Q: An arginine juts from a loop beside a largely hydrophobic patch on this target, a DUF6957 domain-containing protein. How does the 63-residue starting minibinder meet that site?

Target: MSNIDVQDIIGPSAVMQGSSVELHEAIRITKERFPGQSFCVVEDWVWLDLDAPDLITEELASEGQQPVMLLVFNALYDSSSSANHHWFRSTPLVEFNDGMFFLTAYKLYVLLGPGRRKTMSLSAVVRLF

Starting binder: VNPRDLYGAFGISPEEFLEKLAELIEAVLYGTIKDPGERERAKRLLLEMARLWLRVAAKERQQ

The two are predicted to dock like this:
């Protein structure tokens, strides 16, 4: 499935603001705030609130996670080796700080510019990935 | 282990795995399984498959 097809399937969504800082500043701030942390500075992202059965939400909560995932269509900077994928999804959210730091168990995503926010059923998300 | 190898360990294709997972999510969410024993088995399988999907995809994105 191409990036264009996935964006079309997402459909209408609400605007959600990320940080307005420029890329260079975002990298500098992130390195200072989270020294040594693996991170990715992103734009063109979607905050997915997941509508899931209670047993799934409870399982996530037992691990300090929330039923929220991030879809990323443009990674501006990655502190580790570049991936070959043009778009990807995150693991579930652990913590969201300062309106820009989307922390997961494995990676920090630094959200720049306006993004989208949408609620989707977990089954629909499973079918996309 | 990448997601495709784990799906193969279930003896089905990745597409079959994802379709079954989505169907289980819907069946449990909407309460369409009437037999209590079958319902409990479905919930256990859903947790196993969902854990795999949630964790393995995350590891791929770290690279």

A: Mainly with its second and third helices. The second lies against the target's P53 and the helical stretch from L122 to R127. The third meets the target helix bearing L55, I56 and E59, and reaches that arginine, R89. Every verdict on binding is a prediction from a modeled structure, with nothing measured.

Q: What does L18Q, in the binder's second helix, do?

A: It ranks better than the start and becomes the incumbent, the design that further edits build on. Leucine rests against the target's V126 and F129. Glutamine keeps the V126 contact and adds a hydrogen bond to that residue's backbone, which suggests that this spot rewards a side chain able to donate one.

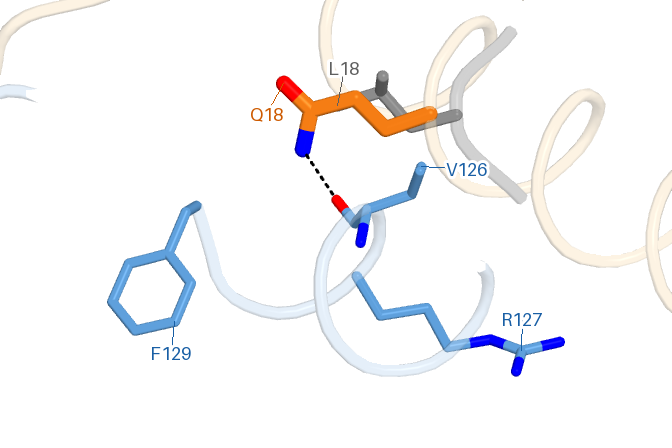
L18Q beside target V126, R127 and F129, with the old side chain gray, the new one orange and target residues blue. The close-ups each come from a single predicted structure, whose polar contacts are dashed; the text follows the consensus of the predictions, so the two can differ.

Q: And Q18F at the same position?

A: That mutant ranks far worse, so Q18 stays. No reliable bound arrangement emerges, leaving no new contacts to inspect. Phenylalanine cannot supply glutamine's hydrogen bond, but neither can leucine, so the rigid ring may also fit poorly.

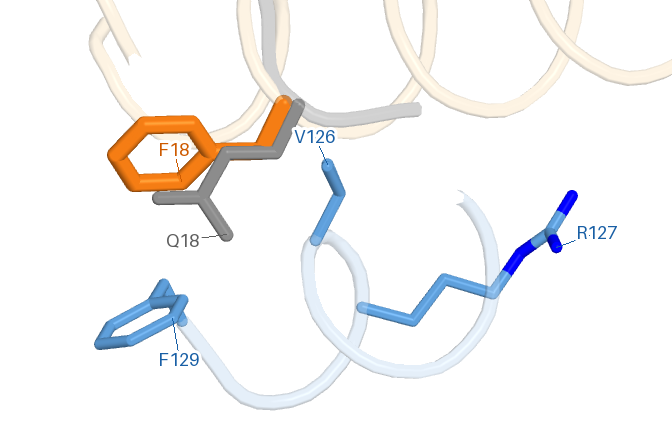
Q18F with target V126, R127 and F129.

Q: What about I12M, in a loop, together with E26D in the second helix?

A: The pair is predicted to be helpful, and both edits join the incumbent. Neither residue at position 12 touches the target consistently. Aspartate 26 keeps glutamate's hydrogen bond to target S123 and salt bridge to R127, while giving up the packing against S123. A shorter acid may hold those partners with less loss of freedom, though neither edit can be credited alone.

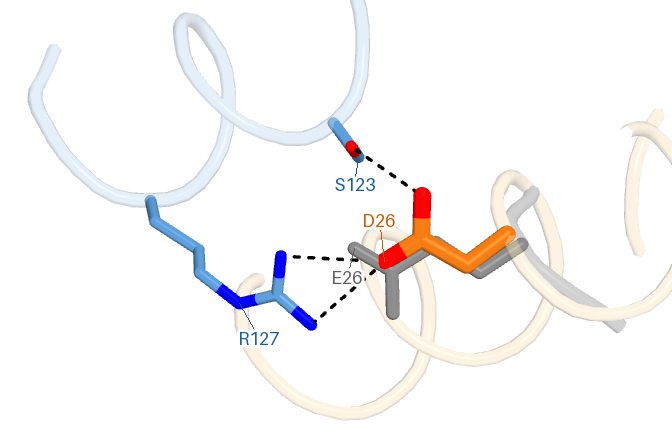
E26D with target S123 and R127.

Q: How does A22Q, one helical turn away, fare?

A: Far worse than the incumbent. Alanine nestles against the target's S123, V126 and R127. Glutamine gains a hydrogen bond to R127 but leaves S123, and the binder's E19 loses its salt bridge to R127. Contacts gained elsewhere do not compensate, so the longer side chain probably disturbs a close fit.

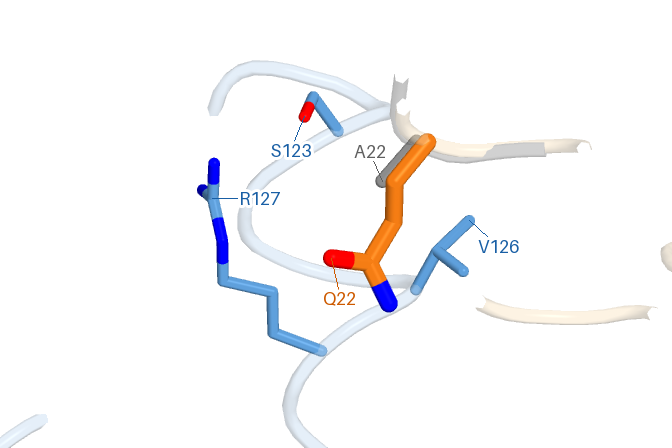
A22Q with target S123, V126 and R127.

Q: In the third helix, what happens with W53Y?

A: It is predicted to be harmless, but brings no gain, so W53 is kept. Tryptophan lies among the target's M69, R89, V125 and V126, with a backbone hydrogen bond to R89. Tyrosine retains that bond and the packing against R89 and V126. It also forms another hydrogen bond to R89, which may offset losing M69 and V125.

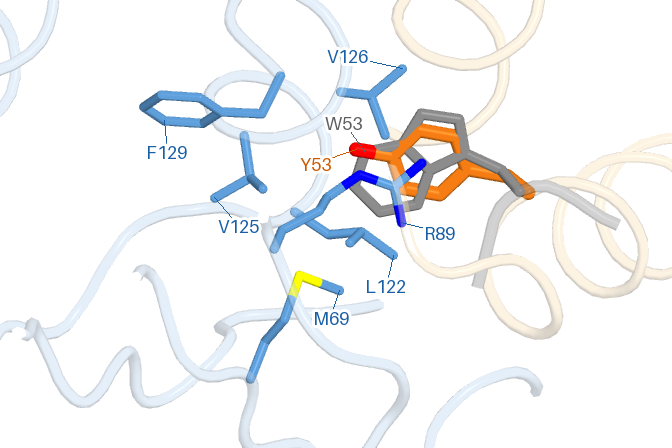
W53Y with target M69, R89, L122, V125, V126 and F129.

Q: What about L29A, late in the second helix?

A: The ranking hardly moves, and the incumbent keeps its leucine. L29 leans on the target's P53, whereas alanine only grazes it. That contact apparently contributes little.

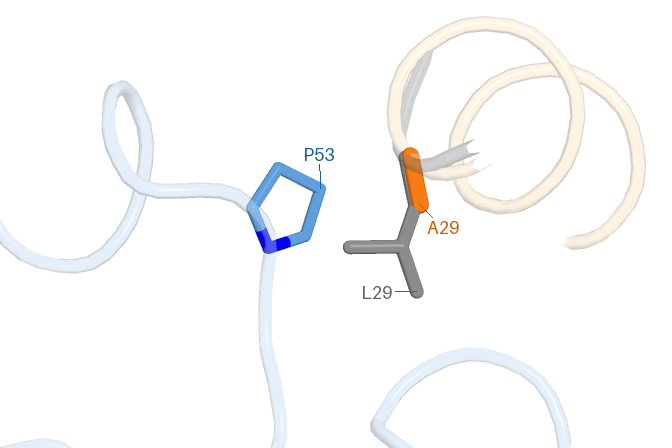
L29A beside target P53.

Q: And E23A in the second helix, combined with L46F in the third?

A: Together they are predicted to be very harmful. Position 23 only brushes target R127 either way. At 46, phenylalanine keeps leucine's contact with target I56 and adds P53, but the binder's A22 parts from target S123 and V126, and its E19 loses the bridge to R127. The ring may lever the second helix out of place, although the edits are not separated.

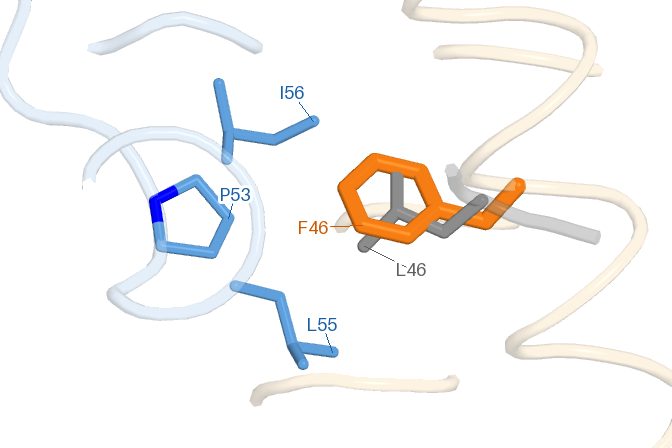
L46F with target P53, L55 and I56.

Q: Returning to binder position 53, what does W53E do?

A: It ranks far worse, and the binder can no longer be placed with confidence. The nearby target R89 might seem to invite an acid, but tryptophan's other partners, M69, V125 and V126, are hydrophobic. Since tyrosine is tolerated, the likely need is a broad aromatic surface, which glutamate lacks.

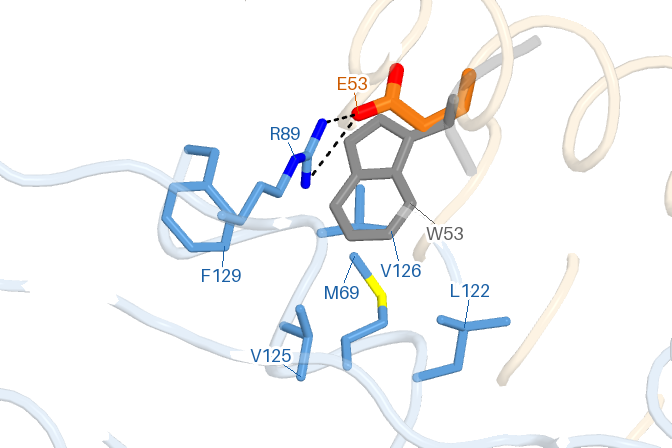
W53E with target M69, R89, L122, V125, V126 and F129.

Q: How about Q18E?

A: This edit is predicted to be strongly harmful. Glutamate has nearly glutamine's shape and still touches target V126, but it cannot donate the hydrogen bond to that backbone. The binder also loses the bridge from E19 to target R127, and backbone bonds from V56 and A58 to target R89. Leucine manages without a donor here, so the negative charge probably adds its own penalty.

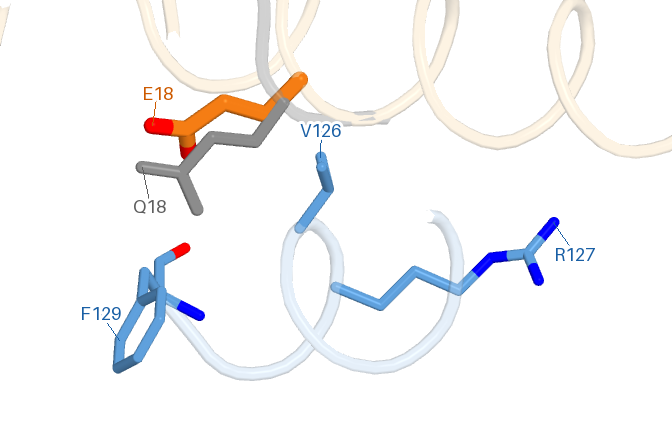
Q18E with target V126, R127 and F129.

Q: Where does A22H rank?

A: Far worse than the alanine it replaces. Histidine touches target S123 and R127 and hydrogen-bonds to the S123 backbone, but the V126 contact goes, as does the salt bridge from binder D26 to R127. Both larger residues tried here gain a hydrogen bond while a neighbor loses a salt bridge, which points to a shortage of room.

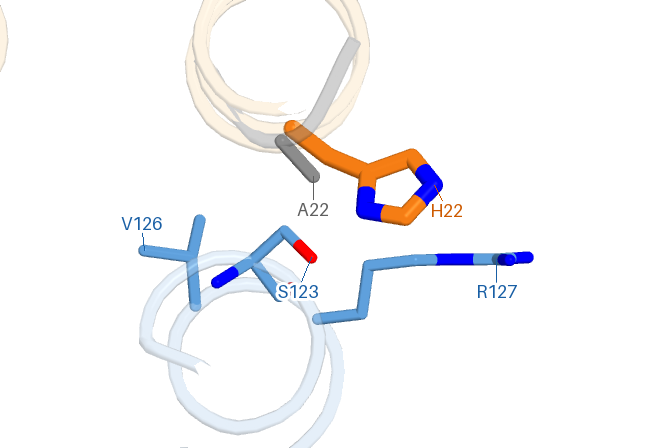
A22H with target S123, V126 and R127.

Q: Near the binder's C-terminus, what comes of R61F?

A: It ranks about level and is not carried forward. Arginine just skims the target's H86, while phenylalanine settles against A83 and H85. Extra packing at this edge of the site seems to bring no net benefit.

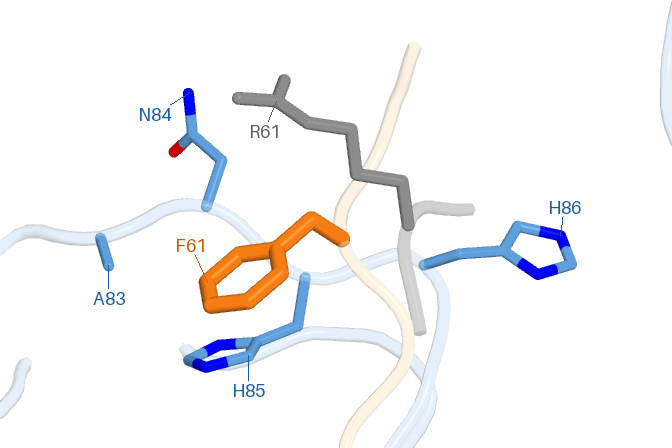
R61F with target A83, N84, H85 and H86.

Q: What about A58L with E60Y, both late in the third helix?

A: The mutant ranks worse. In the incumbent, A58 and E60 lie against target R89 and W87 respectively, making backbone-to-backbone hydrogen bonds with them. Those bonds vanish as the binder shifts: leucine touches target M69 and R89, and tyrosine finds no lasting partner. The binder's W53 also loses its M69 contact and its bond to R89. Either edit could be responsible.

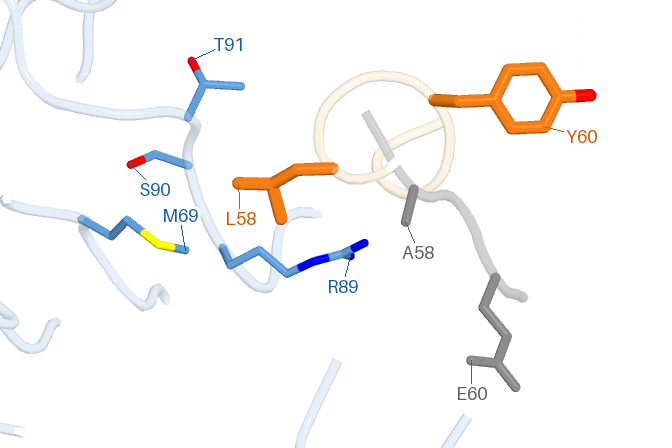
A58L and E60Y with target M69, R89, S90 and T91, the old binder overlaid on the new pose.

Q: And V28E, back in the second helix?

A: It is predicted to be very harmful, and yields no dependable model of the complex. Valine only grazes the target's P53 and L55, so lost contacts hardly explain it. A charge may be unwelcome beside those hydrophobic residues, or may upset the binder's own packing.

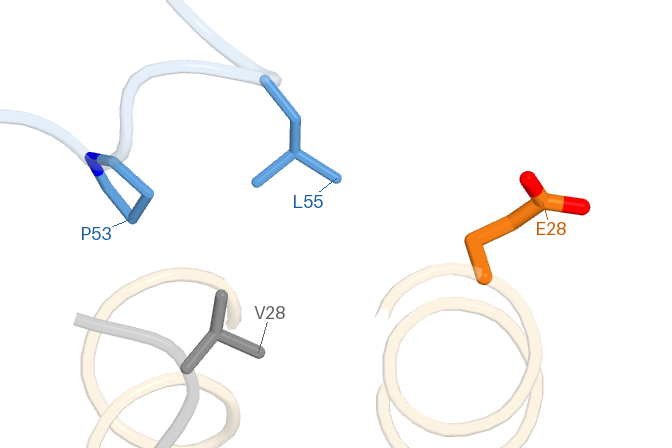
V28E with target P53 and L55, the mutant overlaid on the earlier design's pose.

Q: What does A58G do?

A: It comes out as harmless, though the incumbent retains alanine. Glycine gives up the packing against target R89 but preserves the hydrogen bond between their backbones. The methyl group looks dispensable in this arrangement.

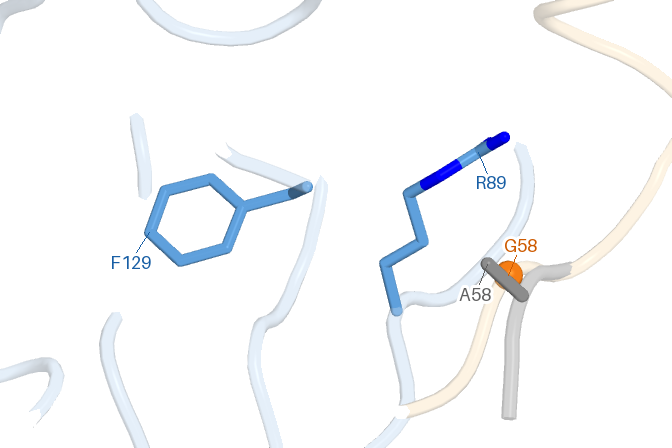
A58G with target R89 and F129.

Q: How do L29W and K59F fare together?

A: They leave the ranking about where it is, and neither is kept. Tryptophan extends leucine's contact with target P53 to D51 and A52. Phenylalanine keeps lysine's contact with target F88 and trades H86 for H85, while binder E60 gains a backbone bond to H86. Taken with L29A, this suggests that position 29 accepts a wide range of sizes.

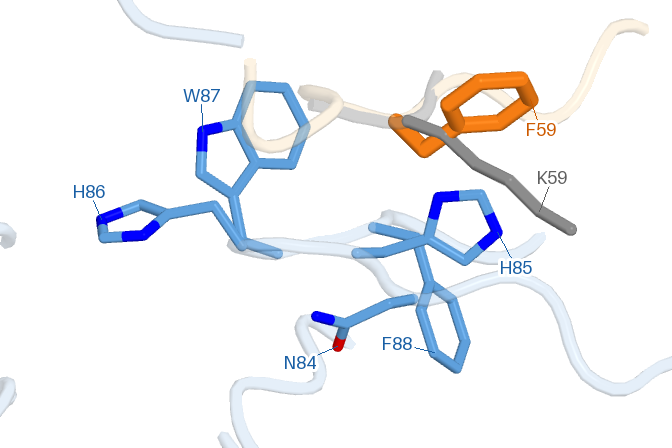
K59F with target N84, H85, H86, W87 and F88.

Q: What about Q62E, at the tip of the third helix?

A: It ranks better and becomes the incumbent. Glutamine has no regular partner and glutamate merely brushes target Y106, so the benefit is probably indirect. The binder shifts, letting its E60 form a salt bridge with target R89, its A58 meet target Y106 and its W53 reach target L122. In exchange, binder W53 and V56 give up backbone bonds to R89, and A22 leaves target V126.

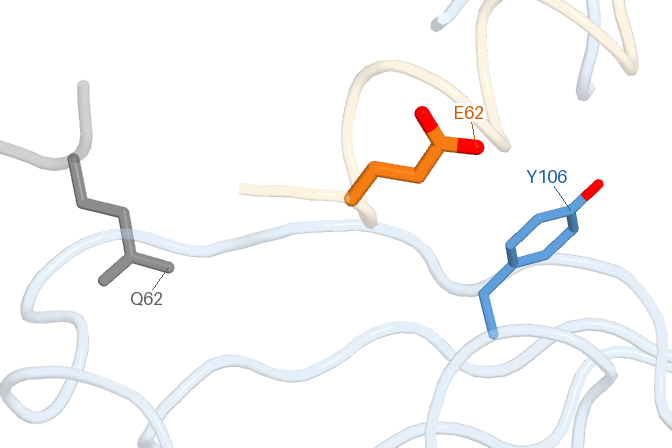
Q62E beside target Y106, the old binder overlaid on the new pose.

Q: And R4K in the first helix, with E19R in the second?

A: That combination is predicted to be harmful. R4 hydrogen-bonds to the backbone of target F129, despite sitting near the positive R89, and E19 pairs with target R127. Neither replacement holds a contact. The binder moves, and its E60 loses the bridge to R89. Reversing the charge beside R127 is a plausible cause, but R4K may share the blame.

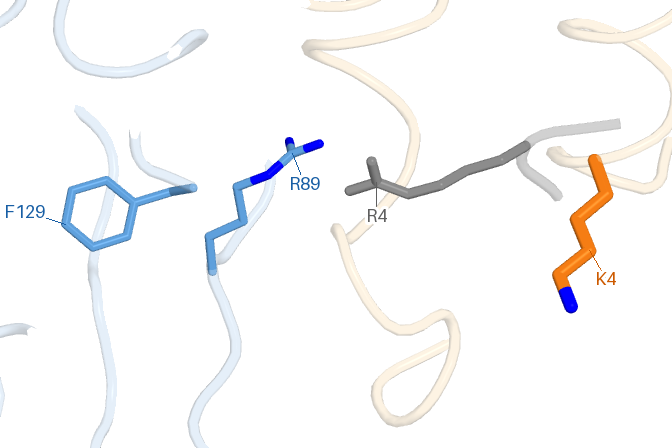
R4K with target R89 and F129.

Q: What happens with E60S?

A: It ranks worse, so E60 stays. Serine lies against target W87 and makes a backbone bond with it, but cannot replace the salt bridge to R89. Binder R61 also loses its hydrogen bond to the R89 backbone, although W53 regains a bond to that arginine. The charge pairing seems worth more than the substitutes.

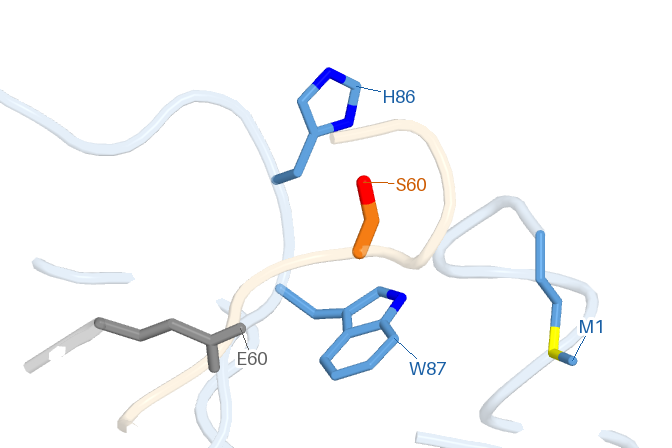
E60S with target M1, H86 and W87, the old binder overlaid on the new pose.

Q: How does I25N, in the second helix, rank?

A: Far worse. Isoleucine spans the target's P53, L122, S123 and V126, while asparagine reaches only P53 and L122. Binder Q18 loses its hydrogen bond to V126, and E60 its salt bridge to R89. A smaller, polar side chain probably fills this mostly hydrophobic space poorly.

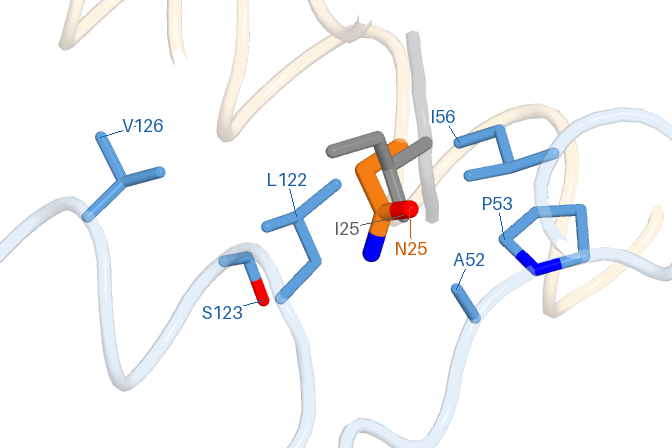
I25N with target A52, P53, I56, L122, S123 and V126.

Q: Which design ranks best overall?

A: The one carrying I12M, L18Q, E26D and Q62E. It ranks far better than the start, and its interface is predicted with confidence.

Its sequence: VNPRDLYGAFGMSPEEFQEKLAELIDAVLYGTIKDPGERERAKRLLLEMARLWLRVAAKEREQ

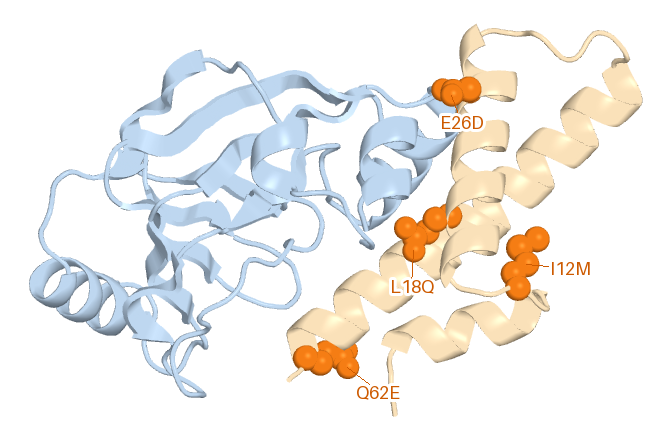
The final complex, with the target pale blue, the binder pale orange and the side chains changed by I12M, L18Q, E26D and Q62E as orange spheres.

Q: So what does this target want from a binder?

A: The predictions favor a hydrophobic center, with isoleucine at binder position 25 between target P53 and V126, and an aromatic at 53, either tryptophan or tyrosine, against target R89 and V126. Beside these, they prefer a small alanine at 22 and a glutamine at 18 that can donate a hydrogen bond to the target backbone.

Around that center they favor acids near the target's arginines: E60 for R89 and, on the less certain evidence of paired edits, E19 and D26 near R127. Glutamate at 62 appears to help indirectly. Binder positions 29 and 61 look permissive, at least before the shift that accompanies Q62E.

They disfavor acids at 18, 28 and 53, phenylalanine at 18, bulk at 22 and a polar residue at 25. Larger residues at 46, 58 and 60 are also suspect, though they appear only in pairs. Added contacts often bring no predicted gain, especially when they displace existing hydrogen bonds and salt bridges.